The target is a type II toxin-antitoxin system RelE/ParE family toxin from an unclassified Brevundimonas.

Target sequence: MEIASIRHKALRQFAETGRSKGLPAALVGRLTNILAYIDAIATEDELLFPPNFGAHRLTGDRAGVWSLVLTRNWRLTFRVTPDLEIEDMDLEDYH

Starting nanobody, numbered straight along the chain: QVQLQESGGGLVQPGGSLRLSCAASGTIASMKLVGWYRQAPGKERELVASILSNDYIFYAESVEGRFTISRDNVKNTLYLQMNSLKPEDTAMYYCRDHKSGSWGQGTQVTVSS

Every structure and every change in binding below was predicted by computer, not measured.

The mutant carrying L33I was predicted to underperform its parent, the starting nanobody. The binder's L33, in CDR1, had rested against Y37 and A40 on a target helix, and with isoleucine the model could not place the binder reliably. Isoleucine is just as greasy but branches closer to the backbone, so shape may matter here.

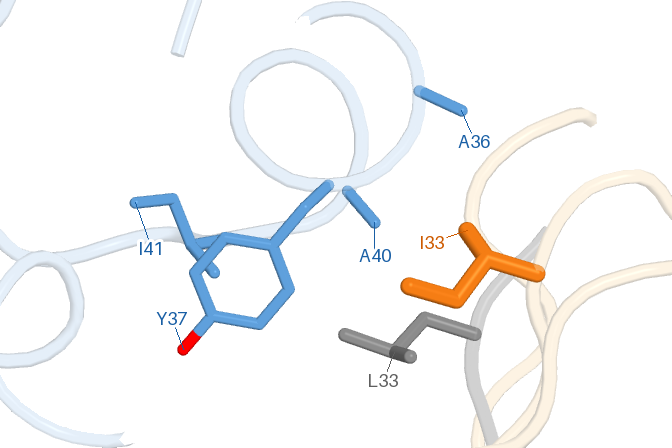
L33I near the target's A36, Y37, A40 and I41, with the old side chain in gray, the new one in orange and target residues in blue. Only one of the repeated predictions is pictured each time, with dashes for its possible hydrogen bonds; the text goes by what most predictions agree on, which may be fewer bonds.

The L52V/N54T/Y56F/F58G mutant was modelled as engaging the target less strongly than the parent. In the parent's CDR2, L52 lay against the target's A36, N54 hydrogen-bonded to its N33, Y56 leaned on N33 and bonded to N52, and F58 covered Y37, P50 and F53. The mutant had no dependable binding position. Losing both hydrophobic bulk and the tyrosine hydroxyl could explain that, though no single swap can be blamed.

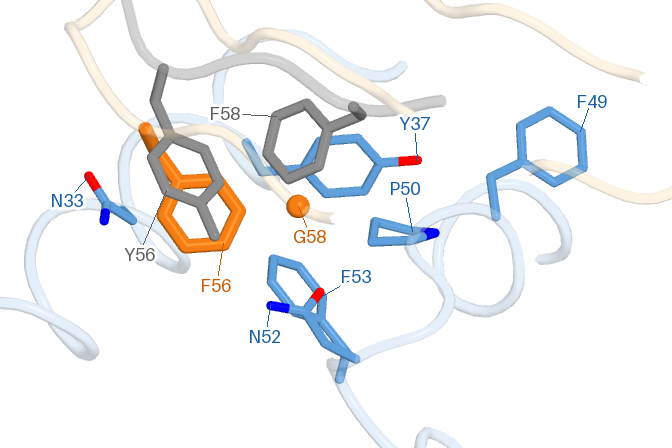
Y56F and F58G with the target's N33, Y37, P50, N52 and F53.

For predicted binding, L33S was detrimental. Again no trustworthy complex emerged. A small, polar serine would leave much of the target's Y37 and A40 uncovered. Together with the isoleucine result, this suggested that the site favors both the greasiness and the shape of leucine.

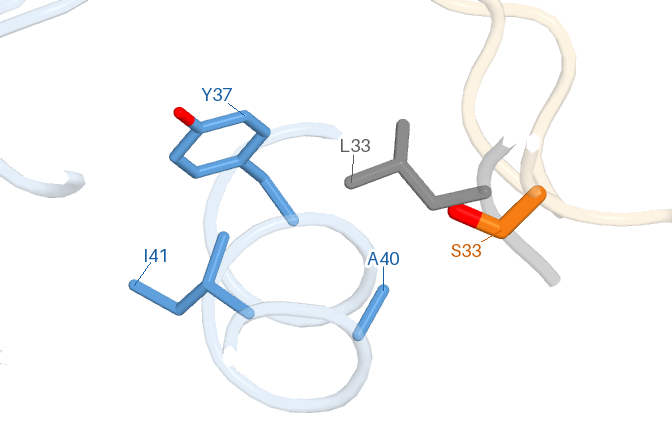
L33S, laid onto the parent's pose, beside the target's Y37, A40 and I41.

The CDR3 pair H98V/G101Q boosted computed affinity. H98 had hydrogen-bonded to the target's E46, whereas valine settled against I41 in a target loop. G101 had made no lasting contact, and glutamine just reached the target's A42. Extra contact with that loop may have outweighed the lost bond, but the swaps' shares could not be separated. This mutant became the parent.

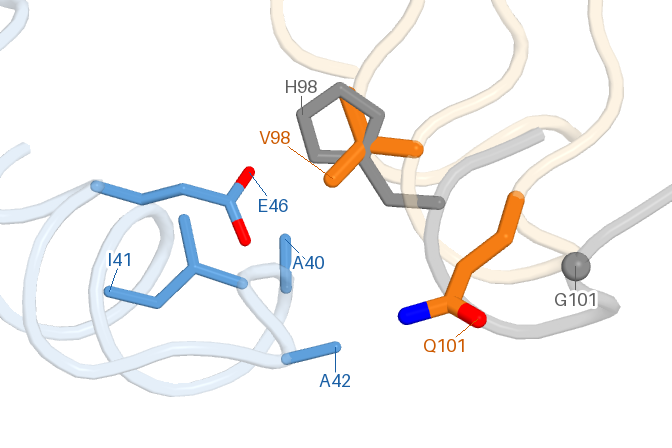
H98V and G101Q near the target's A40, I41, A42 and E46.

L52F/V98L seemed to diminish predicted affinity sharply. The binder's L52 had sat on the target's A36 and V98 on its I41, and with both enlarged the model found no convincing fit. An alanine on a helix lets a partner come very close, so a phenyl ring may have crowded it, although the longer leucine could also have been responsible.

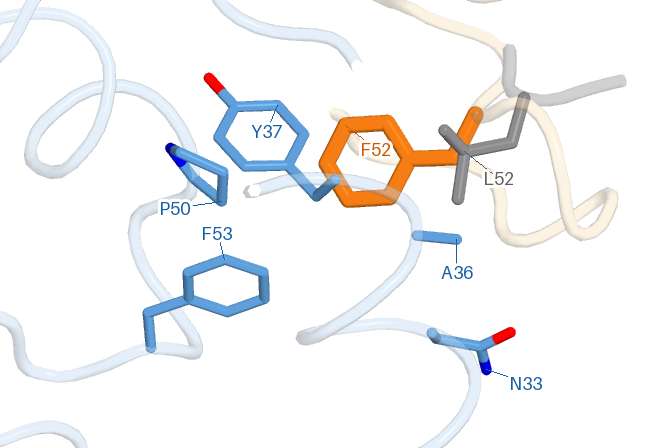
L52F, laid onto the parent's pose, among the target's N33, A36, Y37 and F53.

With A29S, the binder roughly matched the parent in predicted binding. Neither alanine nor serine at this CDR1 position kept in touch with the target, so the added hydroxyl had no evident partner there. The parent was kept.

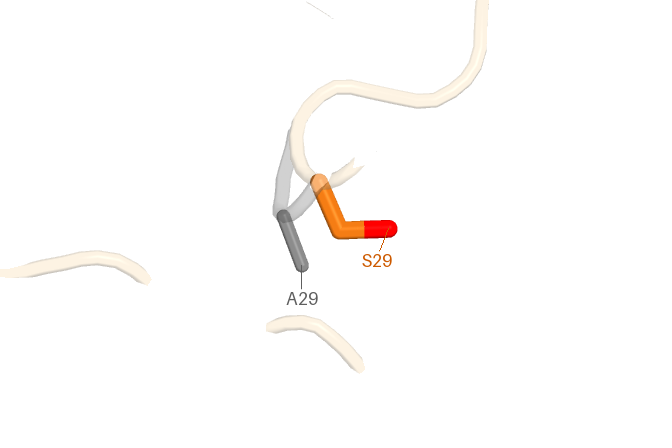
A29S, with no target residue close enough to draw.

The F58I mutant was computed to engage the target more strongly than the parent. Isoleucine held on to the target's Y37 and P50 but gave up phenylalanine's contact with F53, while the binder's L52 gained contact with the target's Y37. A more compact hydrophobic side chain may have let CDR2 nestle closer to the helix. F58I was carried forward.

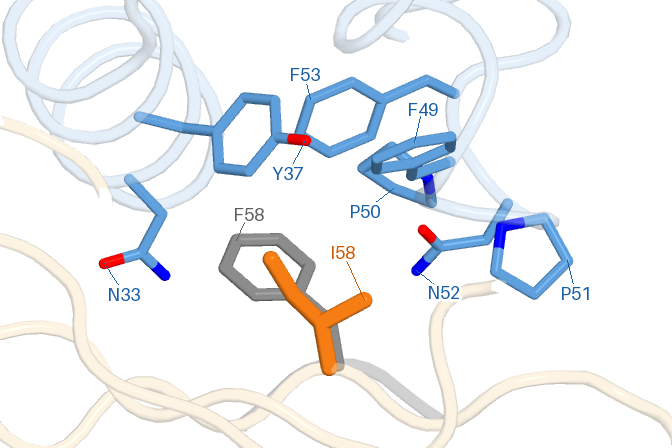
F58I facing the target's Y37, F49, P50 and F53.

S53K, in CDR2, was beneficial for modelled binding and joined the parent. Neither the serine nor the lysine made a persistent contact with the target, so the contacts did not explain the gain.

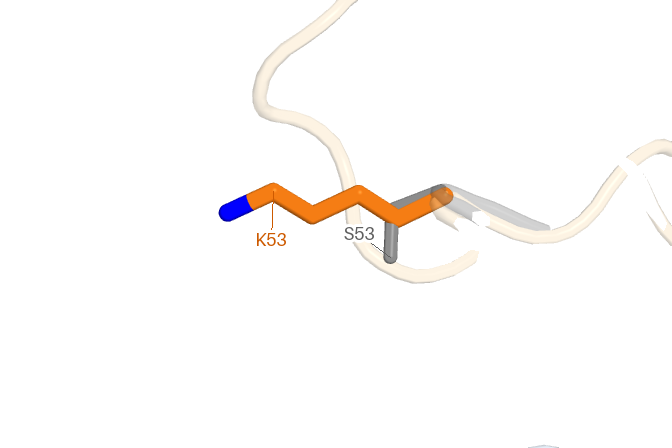
S53K, with no target residue near enough to show.

The S30K swap left predicted affinity about where it was. This CDR1 position had no regular partner on the target before or after, and the extra positive charge brought no apparent benefit. It was not adopted here.

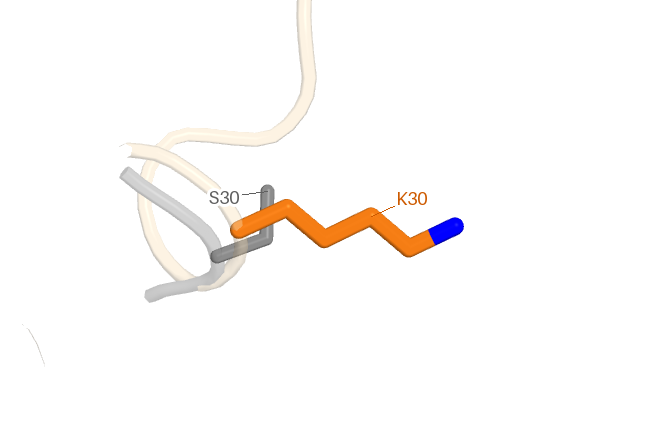
S30K, with no target residue within drawing range.

Y56N/Y59V appeared to cut computed affinity severely. In CDR2, Y56 had lain against the target's N33, and asparagine hydrogen-bonded to it instead. Y59 had grazed the target's P51, while valine grazed N52. The whole binder shifted: its framework E46 met the target's P51, and its L47 gained contact with P50 and a backbone hydrogen bond with F49. Meanwhile, the binder's N54 lost its bond to N33 and I58 left P50. The new contacts apparently could not make up for a displaced CDR2.

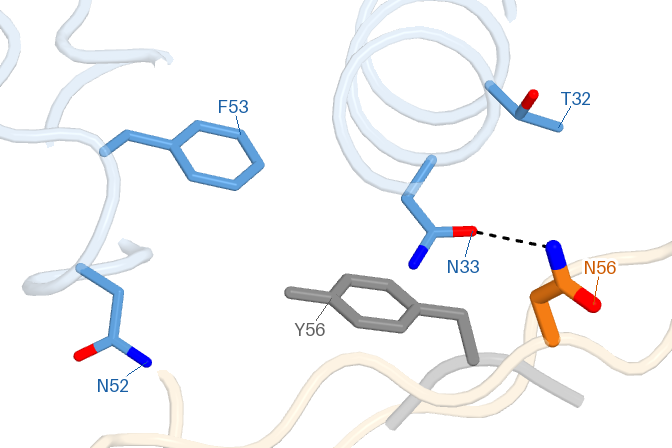
Y56N beside the target's T32, N33, N52 and F53.

The mutant carrying M31F/V98S was predicted to bind about as well as the parent. CDR1 position 31 made no sustained contact with either side chain. V98 had only brushed the target's A40, I41, A42 and E46 in this parent, whereas serine hydrogen-bonded to E46, and the binder's K99 gained a bond to the backbone of the target's D39. Trading light hydrophobic contact for polar bonds looked like an even exchange, and the parent stayed.

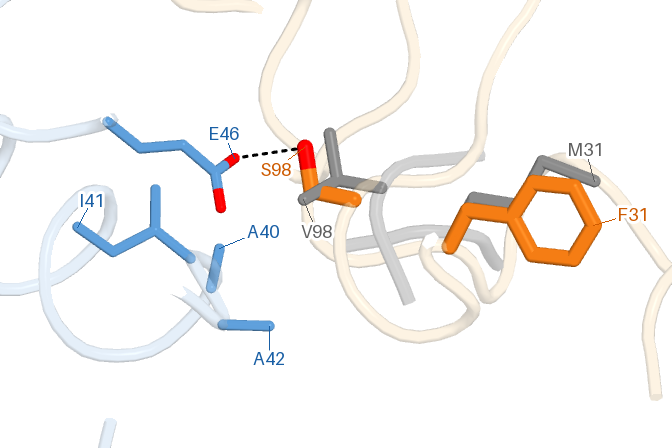
V98S and M31F, with the target's A40, I41, A42 and E46.

The S30K/M31F/Y59L/V98S mutant engaged the target more strongly than the parent in the predictions. Serine again replaced valine's glancing contacts with a hydrogen bond to the target's E46. Binder positions 30 and 31 still had no stable partners, and L59 skimmed the target's P51 much as tyrosine had. Y59L was the only swap not already seen in a neutral mutant, but it was never tested alone, and the contacts left the gain unexplained. All four were carried forward.

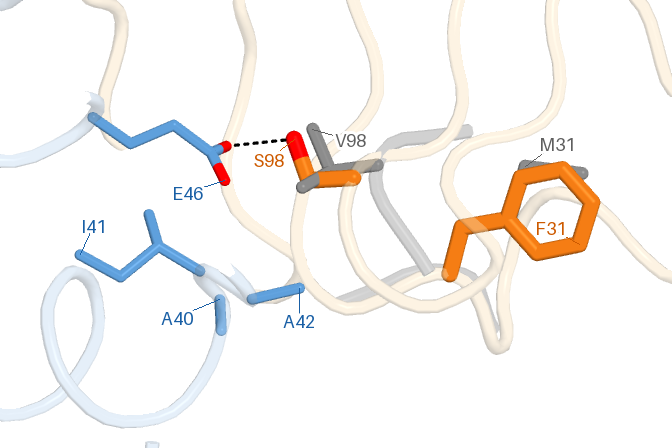
V98S and M31F in the four-swap mutant, near the target's A40, I41, A42 and E46.

For computed binding, K99H was favorable. The CDR3 lysine had only flicked past the target's A40 and A42, while histidine formed a backbone-to-backbone hydrogen bond with A40. Since that bond does not use the side chain, histidine probably helped by settling the loop into a suitable shape. This mutant became the parent.

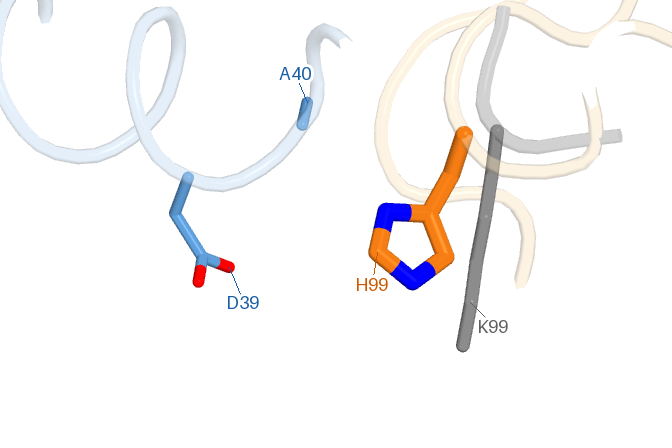
K99H next to the target's D39 and A40.

A29S/N54S/L59Y/H99K compromised predicted affinity. The shorter S54 lost asparagine's hydrogen bond to the target's N33, and K99 gave up the backbone bond with A40 for faint contact with D39, A40 and A42. Binder position 29 remained out of contact, and position 59 still just touched the target's P51. The lost bonds were the likeliest causes, particularly as histidine had already beaten lysine in a single swap.

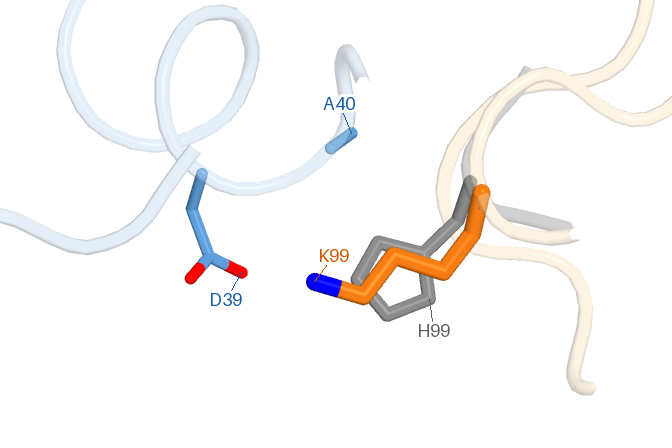
H99K next to the target's D39 and A40.

K32N/L52Y/N54G/Y56E seemed to weaken modelled affinity greatly, and no credible binding position was found. In the parent, K32 had lain along the target's D39 and A40 and formed a salt bridge with D39. L52 had covered the target's A36 and Y37, N54 had bonded to N33, and Y56 had contacted N33 and N52. The mutant removed a charge pair, put a ring in a probably tight spot and stripped away side chains that supplied hydrogen bonds. Any of these could have hurt.

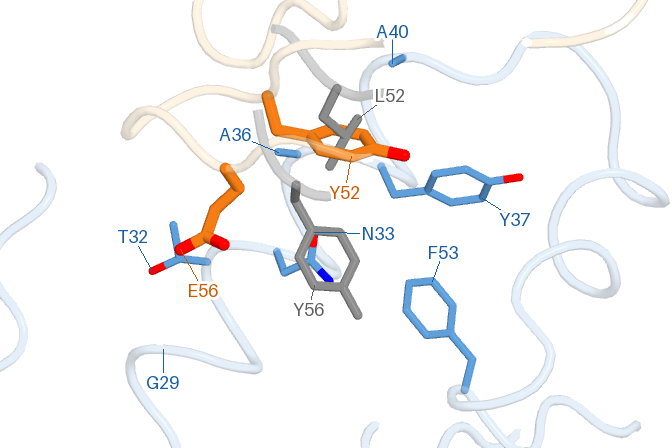
L52Y and Y56E among the target's T32, N33, A36, Y37 and F53.

The binder with R96Q was predicted to fall short of the parent. R96, in CDR3, had formed a salt bridge with the target's E46, and the shorter, uncharged glutamine found no lasting partner. The binder's H99 also lost its backbone bond with the target's A40, although S98 picked up a bond to that backbone. Arginine thus appeared both to pair with the acid and to hold the loop in place.

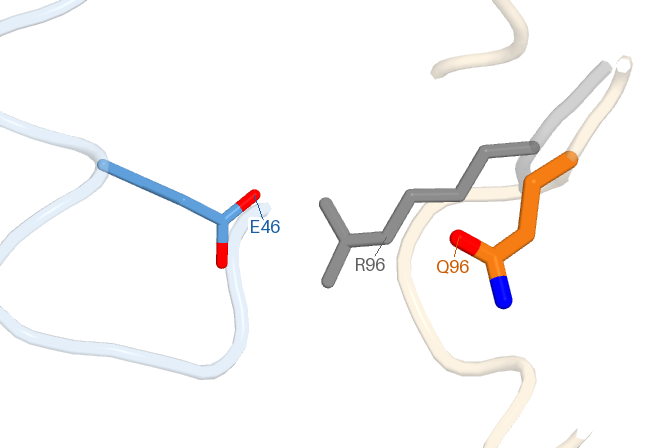
R96Q and the target's E46.

The R96L/S98Y mutant was modelled as binding less strongly than the parent. R96 had been paired with the target's E46, and S98 had lightly touched A40, A42 and E46. The binder now docked differently, with L96 against the target's N33 and Y98 against T32, N33 and A36. Losing the charge pair, adding a bulky ring, or both may have moved CDR3 away from its old site.

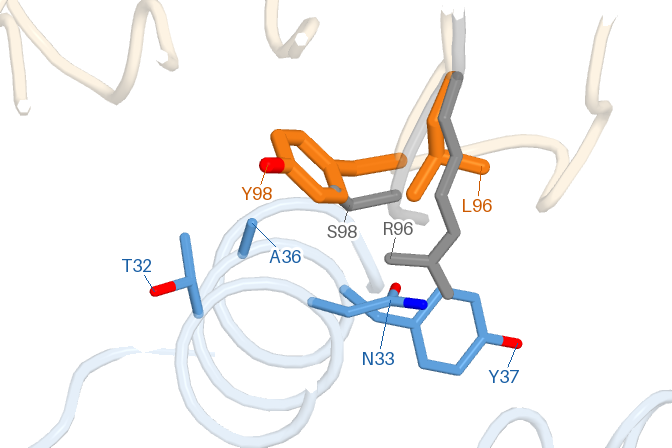
R96L and S98Y by the target's T32, N33, A36 and Y37, with the parent laid onto the new pose.

The best design overall carried S30K/M31F/S53K/F58I/Y59L/H98S/K99H/G101Q. It was predicted to bind far better than the starting nanobody, and its interface was modelled with confidence.

Final sequence: QVQLQESGGGLVQPGGSLRLSCAASGTIAKFKLVGWYRQAPGKERELVASILKNDYIILAESVEGRFTISRDNVKNTLYLQMNSLKPEDTAMYYCRDSHSQSWGQGTQVTVSS

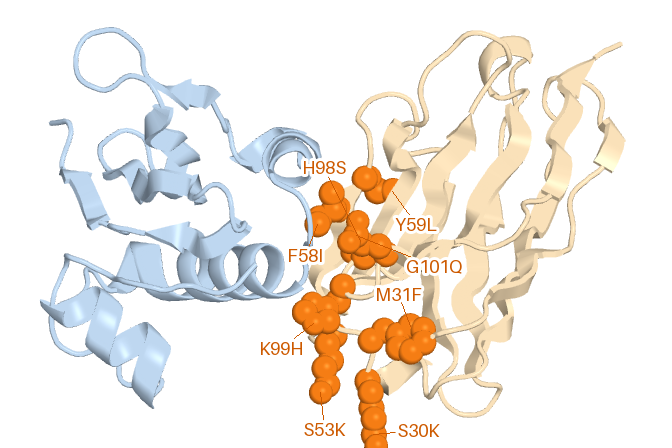
The whole final complex, with the target in pale blue, the binder in pale orange and side chains that differ from the start as orange spheres.

Against this target, the predictions favor a close hydrophobic fit over its A36, Y37, A40 and P50. On the binder, that means leucine at 33, leucine at 52 and isoleucine rather than phenylalanine at 58. The binder's framework extends this surface, with its own Y37 and L47 against the target's F49, and its E61 against P51.

Around that patch, the predictions favor positive charges facing the target's acids: K32 for D39 and R96 for E46, with only the arginine tested alone. The best design also keeps binder N54 and Y56 as hydrogen-bond partners for the target's N33 and N52. In CDR3, histidine at 99 supports a backbone bond with the target's A40, Q101 rests on A42, and a small serine or valine fits at 98. Binder positions 29 to 31 appear tolerant, and lysine at 53 is favored for reasons the contacts do not reveal.

The predictions argue against isoleucine or serine at binder position 33 and against losing the charge at 96. More tentatively, since these swaps came in groups, they discourage aromatic rings at 52, larger side chains such as leucine or tyrosine at 98, glycine at 58, and replacing K32, N54 or Y56.